# Substitutions in a minibinder for isopentenyl-diphosphate delta-isomerase

The target is isopentenyl-diphosphate delta-isomerase, an enzyme of isoprenoid biosynthesis. Its site consists of loops and neighbouring strands, faced by two helices of a 64-residue minibinder.

Target sequence: MIEENVILVNEKDEQIGLMPKLEAHEKAVLHRAFSVFILNDKNEIMLQQRAHHKYHSPLLWTNTCCSHQREGETNVEAGSRRLFEEMGFKAELKELFHFIYKAPFDNGLTEHELDHVMIGYYNDAPAINPEEVEDWKWMKIEDVKADIEKQPEIYTVWFKIIFDEFDHYLEDHKL

Starting binder: DEKIEEILEDLREDIRMIKKLKRHIEKTGSPEAKEHFKEYVEKYKRKFKENYKKLMEELAKNDR

All structures and outcomes here are computed predictions, and no binding is measured. Each trial alters the reference, meaning the best binder so far, and is compared with it.

## The acidic strand and the flanking loops

Problem: Would you expect p.Arg23Val to destabilise the binder–target complex?

Solution: No, predicted stability stays about the same. Arg23, on binder helix 1, forms a salt bridge with target Asp135, whereas valine makes no lasting contact. That bridge appears dispensable, but the starting design remains the reference.

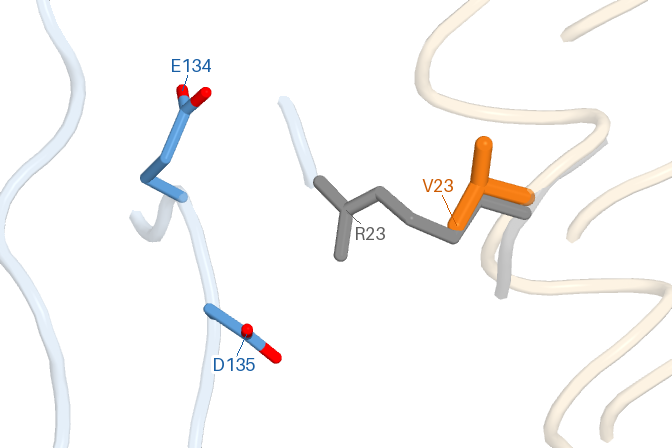
p.Arg23Val is shown near target Glu134 and Asp135, with the old side chain gray, the new one orange and target residues blue. The close-ups each come from a single predicted structure, whose polar contacts are dashed; some don't hold up in repeat predictions, and the text doesn't count them.

Problem: Should p.Lys27Tyr with p.Lys43Asn be considered a downgrade from the reference?

Solution: Yes, a large predicted downgrade. Binder Lys27 on helix 1 pairs with target Asp135, and binder Lys43 on helix 2 with target Glu131. With both charges gone, the binder cannot be placed reliably, and either substitution could be responsible.

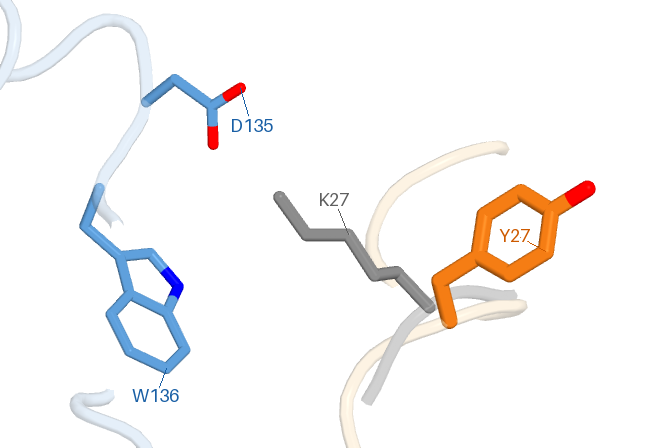
p.Lys27Tyr is overlaid on the reference pose near target Asp135 and Trp136.

Problem: True or false: relative to the reference, p.Glu13Phe would favor binding.

Solution: False; it is predicted to disfavor binding strongly. Glu13, on binder helix 1, rests against target His52 and hydrogen-bonds to it. Phenylalanine cannot form that bond, which may matter in this reference, although the variant's placement is too uncertain to tell.

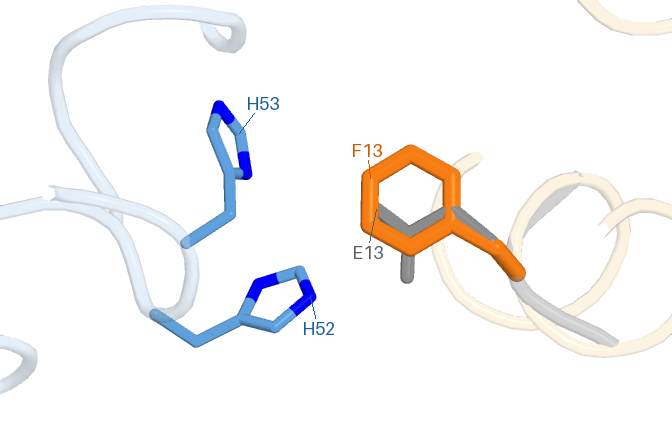
p.Glu13Phe is overlaid on the reference pose near target His52 and His53.

## Around target Pro130 and Glu131

Problem: Would you expect p.Tyr40Val to destabilise the complex?

Solution: Yes, the complex is likely much less stable. Tyr40, on binder helix 2, hydrogen-bonds to target Asn129 and lies across Pro130 and Glu131. No dependable arrangement emerges with valine, which is probably too short to cover this loop.

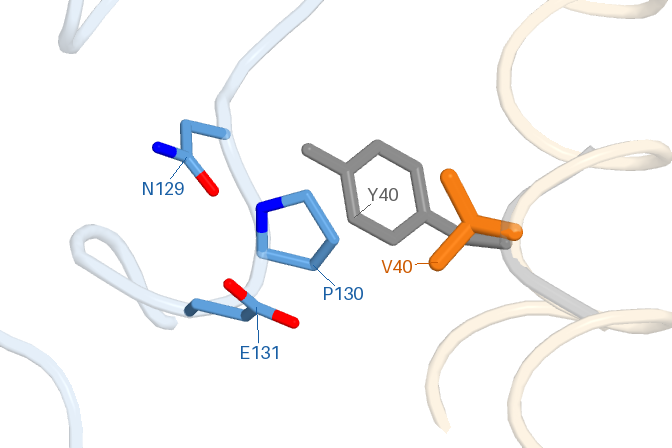
p.Tyr40Val is overlaid on the reference pose near target Asn129, Pro130 and Glu131.

Problem: Is p.Tyr40Trp a downgrade from the reference?

Solution: No, it is predicted to be a lateral move, and tyrosine stays. Tryptophan loses the bond to target Asn129 but still covers Pro130 and Glu131, while binder Lys47 gains a salt bridge to that glutamate. A large aromatic surface may matter more here than the hydroxyl.

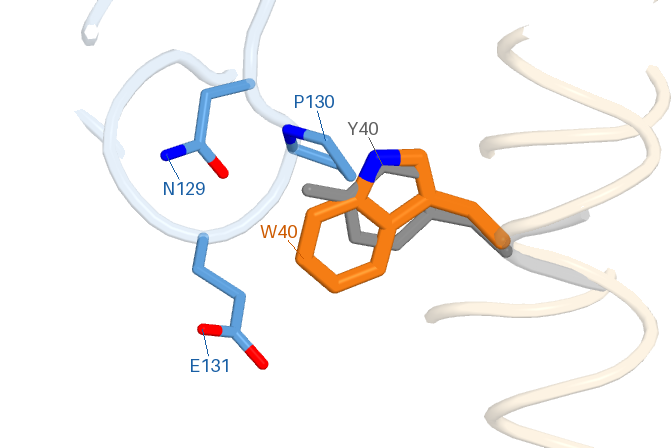
p.Tyr40Trp is shown beside target Asn129, Pro130 and Glu131.

Problem: True or false: p.Glu13His with p.Tyr44Arg would favor binding.

Solution: False; predicted binding is far poorer. In the reference, binder Glu13 hydrogen-bonds to target His52, and binder Tyr44, on helix 2, to target Glu131. The variant has no trustworthy pose, and the effects of its substitutions cannot be separated.

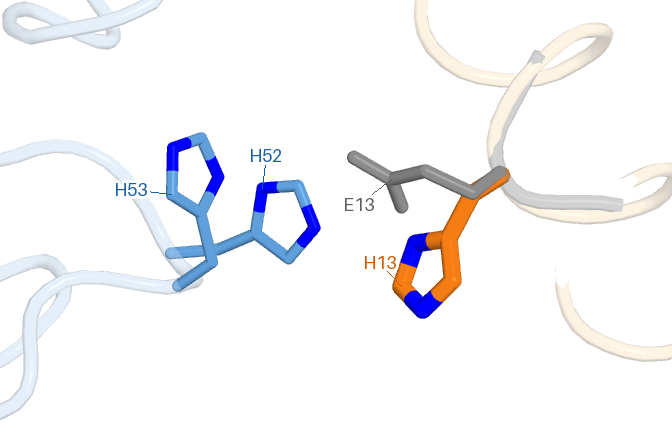
p.Glu13His is overlaid on the reference pose near target His52 and His53.

Problem: Would you expect p.Met17Glu to destabilise the complex?

Solution: Yes, severe destabilisation is predicted. Met17, on binder helix 1, presses against target Pro130. Glutamate leaves the binder's position unresolved, plausibly because a charged group is a poor partner for the nonpolar proline ring.

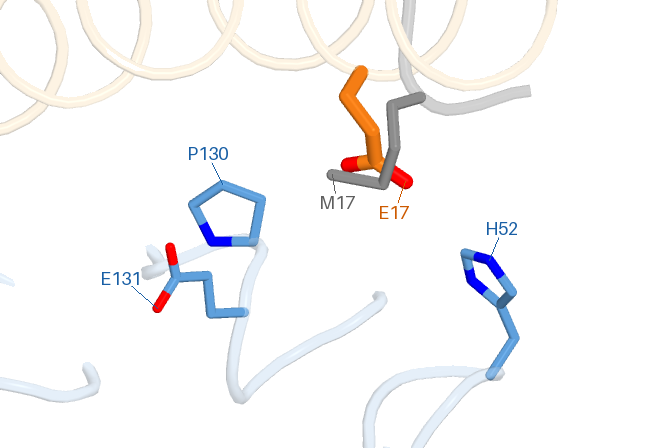
p.Met17Glu is shown with target His52, Pro130 and Glu131.

## Along the loop from target Pro126 to Glu131

Problem: Should p.His36Tyr with p.Tyr40Glu count as a downgrade?

Solution: Yes, a steep one in the prediction. His36, on binder helix 2, hydrogen-bonds to the backbone of target Ala127 and Ile128, while binder Tyr40 covers target Pro130 and Glu131. The variant cannot be positioned with confidence. Disrupted backbone bonds or an acid facing target Glu131 could each contribute.

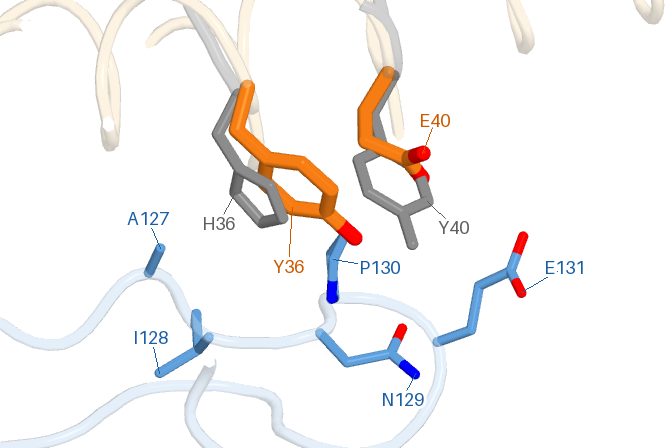
p.His36Tyr and p.Tyr40Glu are overlaid on the reference pose along target Ala127 to Glu131.

Problem: True or false: p.Phe37Tyr would favor binding.

Solution: True; predicted binding improves greatly, and this variant becomes the reference. Phe37, on binder helix 2, leans on target Ile128. Tyrosine keeps that contact, adds one with target Ala127, and hydrogen-bonds to the backbone of target Pro126 and Ile128. Its hydroxyl can both donate and accept, which probably anchors the ring to the loop.

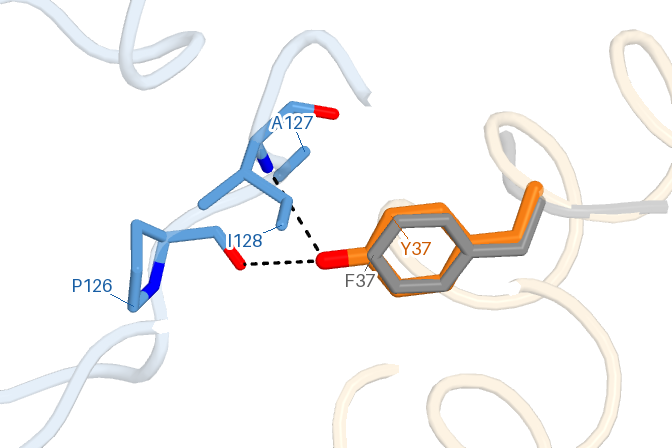
p.Phe37Tyr is shown beside target Pro126, Ala127 and Ile128.

Problem: Would you expect p.Met17Ile to destabilise the complex?

Solution: Yes, the complex is likely greatly destabilised. Binder Met17 meets target Pro130, but isoleucine yields no reliable placement. Since glutamate and isoleucine both fare badly, the position seems to need methionine's flexible reach as well as its nonpolar character.

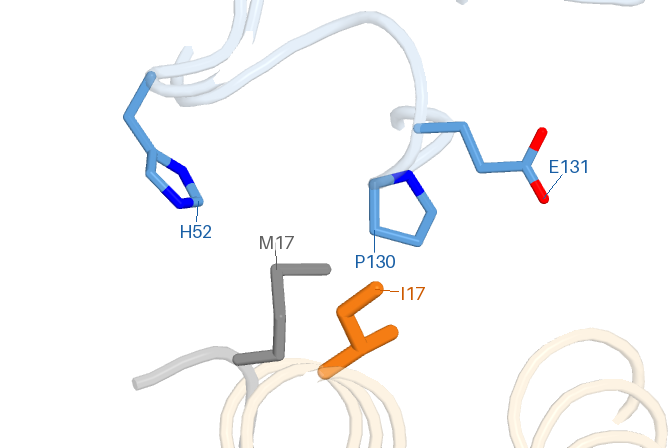
p.Met17Ile is shown with target His52, Pro130 and Glu131.

Problem: We would like to know whether p.Tyr40His is a downgrade.

Solution: Yes, a large downgrade is predicted. Histidine still touches target Pro130 but loses tyrosine's bond to Asn129 and its packing against Glu131. Tryptophan manages without that bond, so the smaller ring's reduced coverage is the likelier cause.

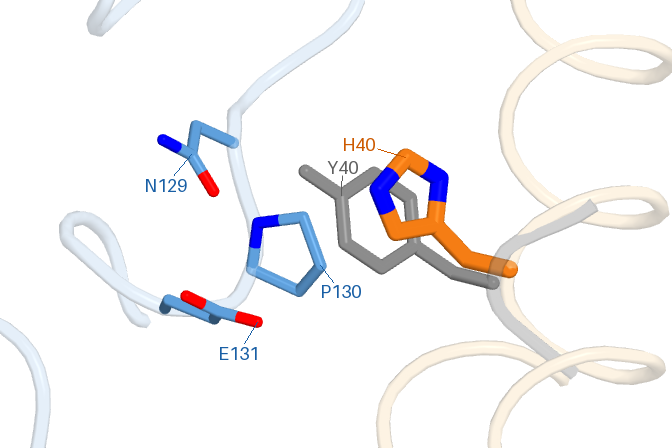
p.Tyr40His is shown beside target Asn129, Pro130 and Glu131.

Problem: True or false: p.Lys43Met would favor binding.

Solution: False; binding is expected to suffer heavily. Binder Lys43 forms a salt bridge with target Glu131. Methionine is similarly long but uncharged, and it leaves the pose uncertain, suggesting that the positive charge matters.

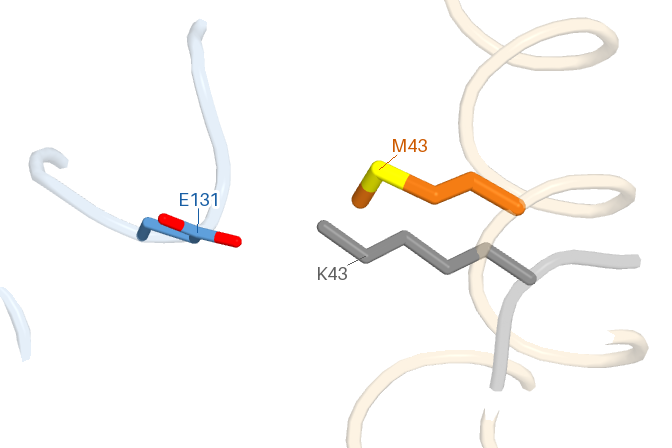
p.Lys43Met is shown near target Glu131.

Problem: Would you expect p.Thr28Ile with p.Tyr37Ser to destabilise the complex?

Solution: Yes, predicted stability falls sharply. In the binder's loop, Thr28 only grazes target Ala125, whereas isoleucine lies against target Pro126 and Ala127. Binder Ser37 merely brushes target Ala127, losing tyrosine's backbone bonds and packing.

The binder shifts, gaining hydrogen bonds to target Asp124, Glu134 and Trp136, while its Arg16 leaves target His52 and its Lys20 leaves target Pro130. The new contacts apparently do not repay the losses, though neither substitution is tested alone.

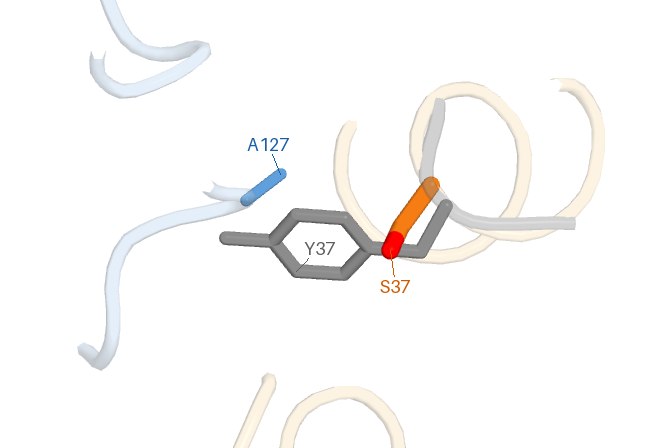
p.Tyr37Ser is shown near target Ala127, with the old binder laid onto the new pose.

Problem: Is p.Lys20Glu with p.Tyr44Phe a downgrade?

Solution: Yes, a major predicted downgrade. Lys20, on binder helix 1, bonds to the backbone of target Pro130 and Val133 and pairs with target Glu134. Glutamate reverses that charge, while phenylalanine lacks the hydroxyl that binder Tyr44 offers target Glu131. Either change might explain why no credible pose emerges.

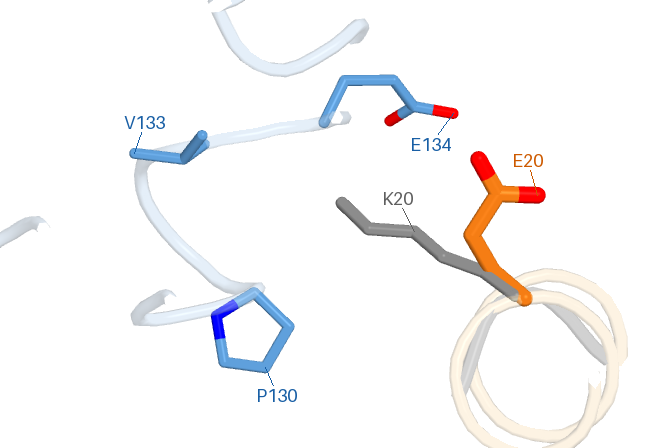
p.Lys20Glu is overlaid on the reference pose near target Pro130, Val133 and Glu134.

Problem: True or false: p.His36Asn would favor binding.

Solution: False; modelled binding is much worse. Asparagine keeps histidine's packing against target Ala127 but loses its backbone bonds to target Ala127 and Ile128. The amide probably lacks the necessary reach or geometry, and new packing of binder Tyr44 against target Glu131 does not compensate.

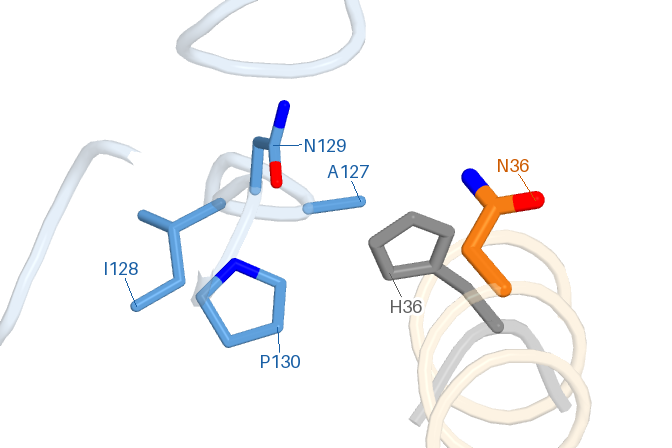
p.His36Asn is shown with target Ala127, Ile128, Asn129 and Pro130.

## Across the site, from target His52 to Pro126

Problem: Would you expect p.Glu13Phe to destabilise the complex now that the binder carries Tyr37?

Solution: No, stability likely stays about the same, and glutamate is kept. Phenylalanine gives up the bond to target His52 but rests against both His52 and His53, and binder Tyr44 gains packing against target Glu131. The same substitution is very costly in the starting design, so binder Tyr37 may provide enough anchorage to tolerate it.

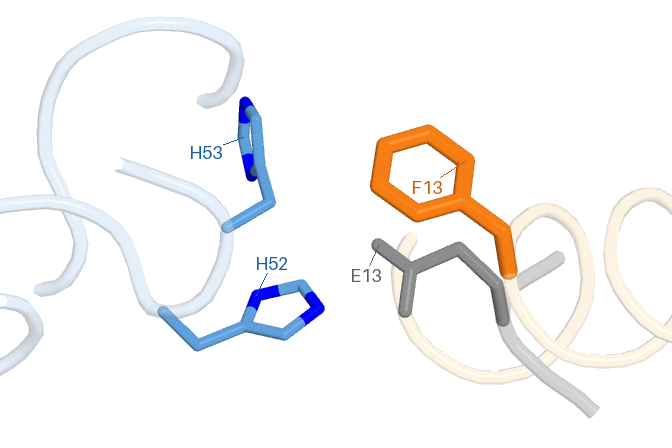
p.Glu13Phe is shown beside target His52 and His53.

Problem: Should p.Ala33Pro with p.Val41Leu be considered a downgrade?

Solution: No, it is a predicted upgrade, and both substitutions enter the reference. On binder helix 2, Ala33 touches target Ala127, and proline extends this contact to target Pro126. Binder position 41 makes no persistent target contact with either side chain. Elsewhere, binder Arg23 gains a salt bridge to target Glu134, and binder Tyr44 settles against target Glu131. Proline may improve the fit and leucine the binder's internal packing, but neither can be credited alone.

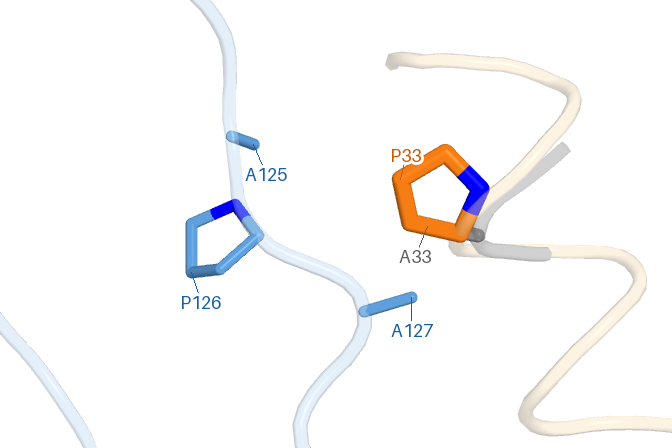
p.Ala33Pro is shown with target Ala125, Pro126 and Ala127.

Problem: True or false: p.Tyr40Glu alone would favor binding.

Solution: False; it strongly disfavors predicted binding. Binder Tyr40 spans target Asn129, Pro130 and Glu131, whereas glutamate gives no convincing placement. It removes the broad ring and may also repel target Glu131.

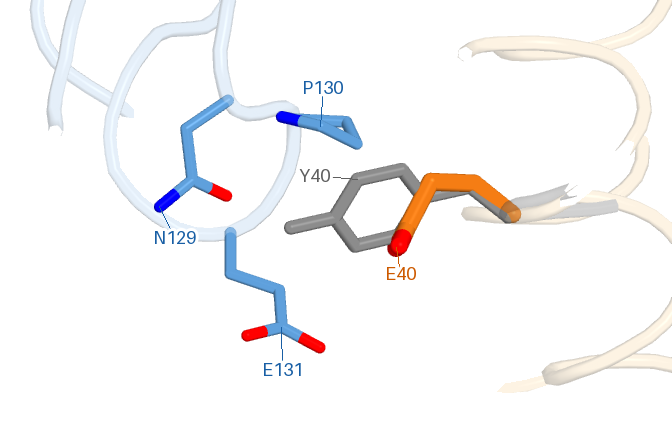
p.Tyr40Glu is overlaid on the reference pose near target Asn129, Pro130 and Glu131.

Problem: Would you expect p.Arg16Tyr to destabilise the complex?

Solution: No, the complex is likely stabilised, and the substitution is kept. Arg16, on binder helix 1, touches target His52 and forms a salt bridge with target Glu134. Tyrosine lies against both and hydrogen-bonds to the glutamate, while binder Arg23 loses its own bridge to it. Ring packing plus a hydrogen bond seems to outweigh these charge pairs.

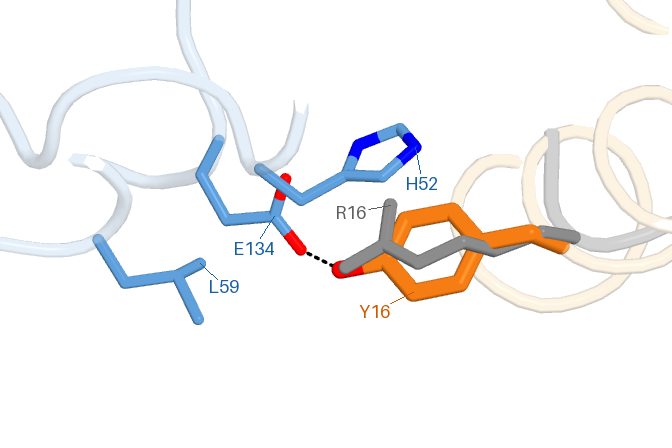
p.Arg16Tyr is shown with target His52, Leu59 and Glu134.

## The whole interface

The best design carries p.Arg16Tyr, p.Ala33Pro, p.Phe37Tyr and p.Val41Leu. It ranks far above the start, and its interface is predicted with confidence.

Final binder: DEKIEEILEDLREDIYMIKKLKRHIEKTGSPEPKEHYKEYLEKYKRKFKENYKKLMEELAKNDR

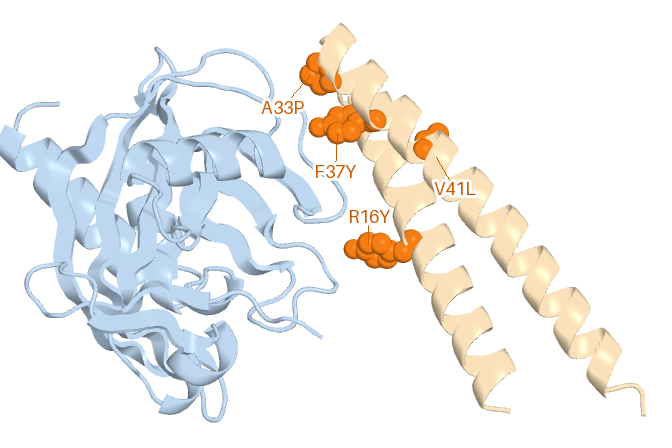
The final complex shows the target in pale blue and the binder in pale orange, with side chains that differ from the start as orange spheres.

The predictions favor a binder that grips the target loop from Pro126 to Glu131. On the binder, that means His36 and Tyr37 for backbone hydrogen bonds, a large aromatic ring at position 40, flexible nonpolar Met17, and positively charged Lys43 facing target Glu131. They also favor binder Tyr16 between target His52 and Glu134, and binder Pro33 and Leu41 as a pair. Binder Lys20, Lys27 and Tyr44 look worth keeping, although they are changed only in combinations.

Binder position 23 tolerates valine in the starting design, while position 13 tolerates phenylalanine once Tyr37 is present. The predictions argue against a smaller or acidic side chain at position 40, a branched or acidic one at 17, a shorter one at 36, and loss of the charge at 43.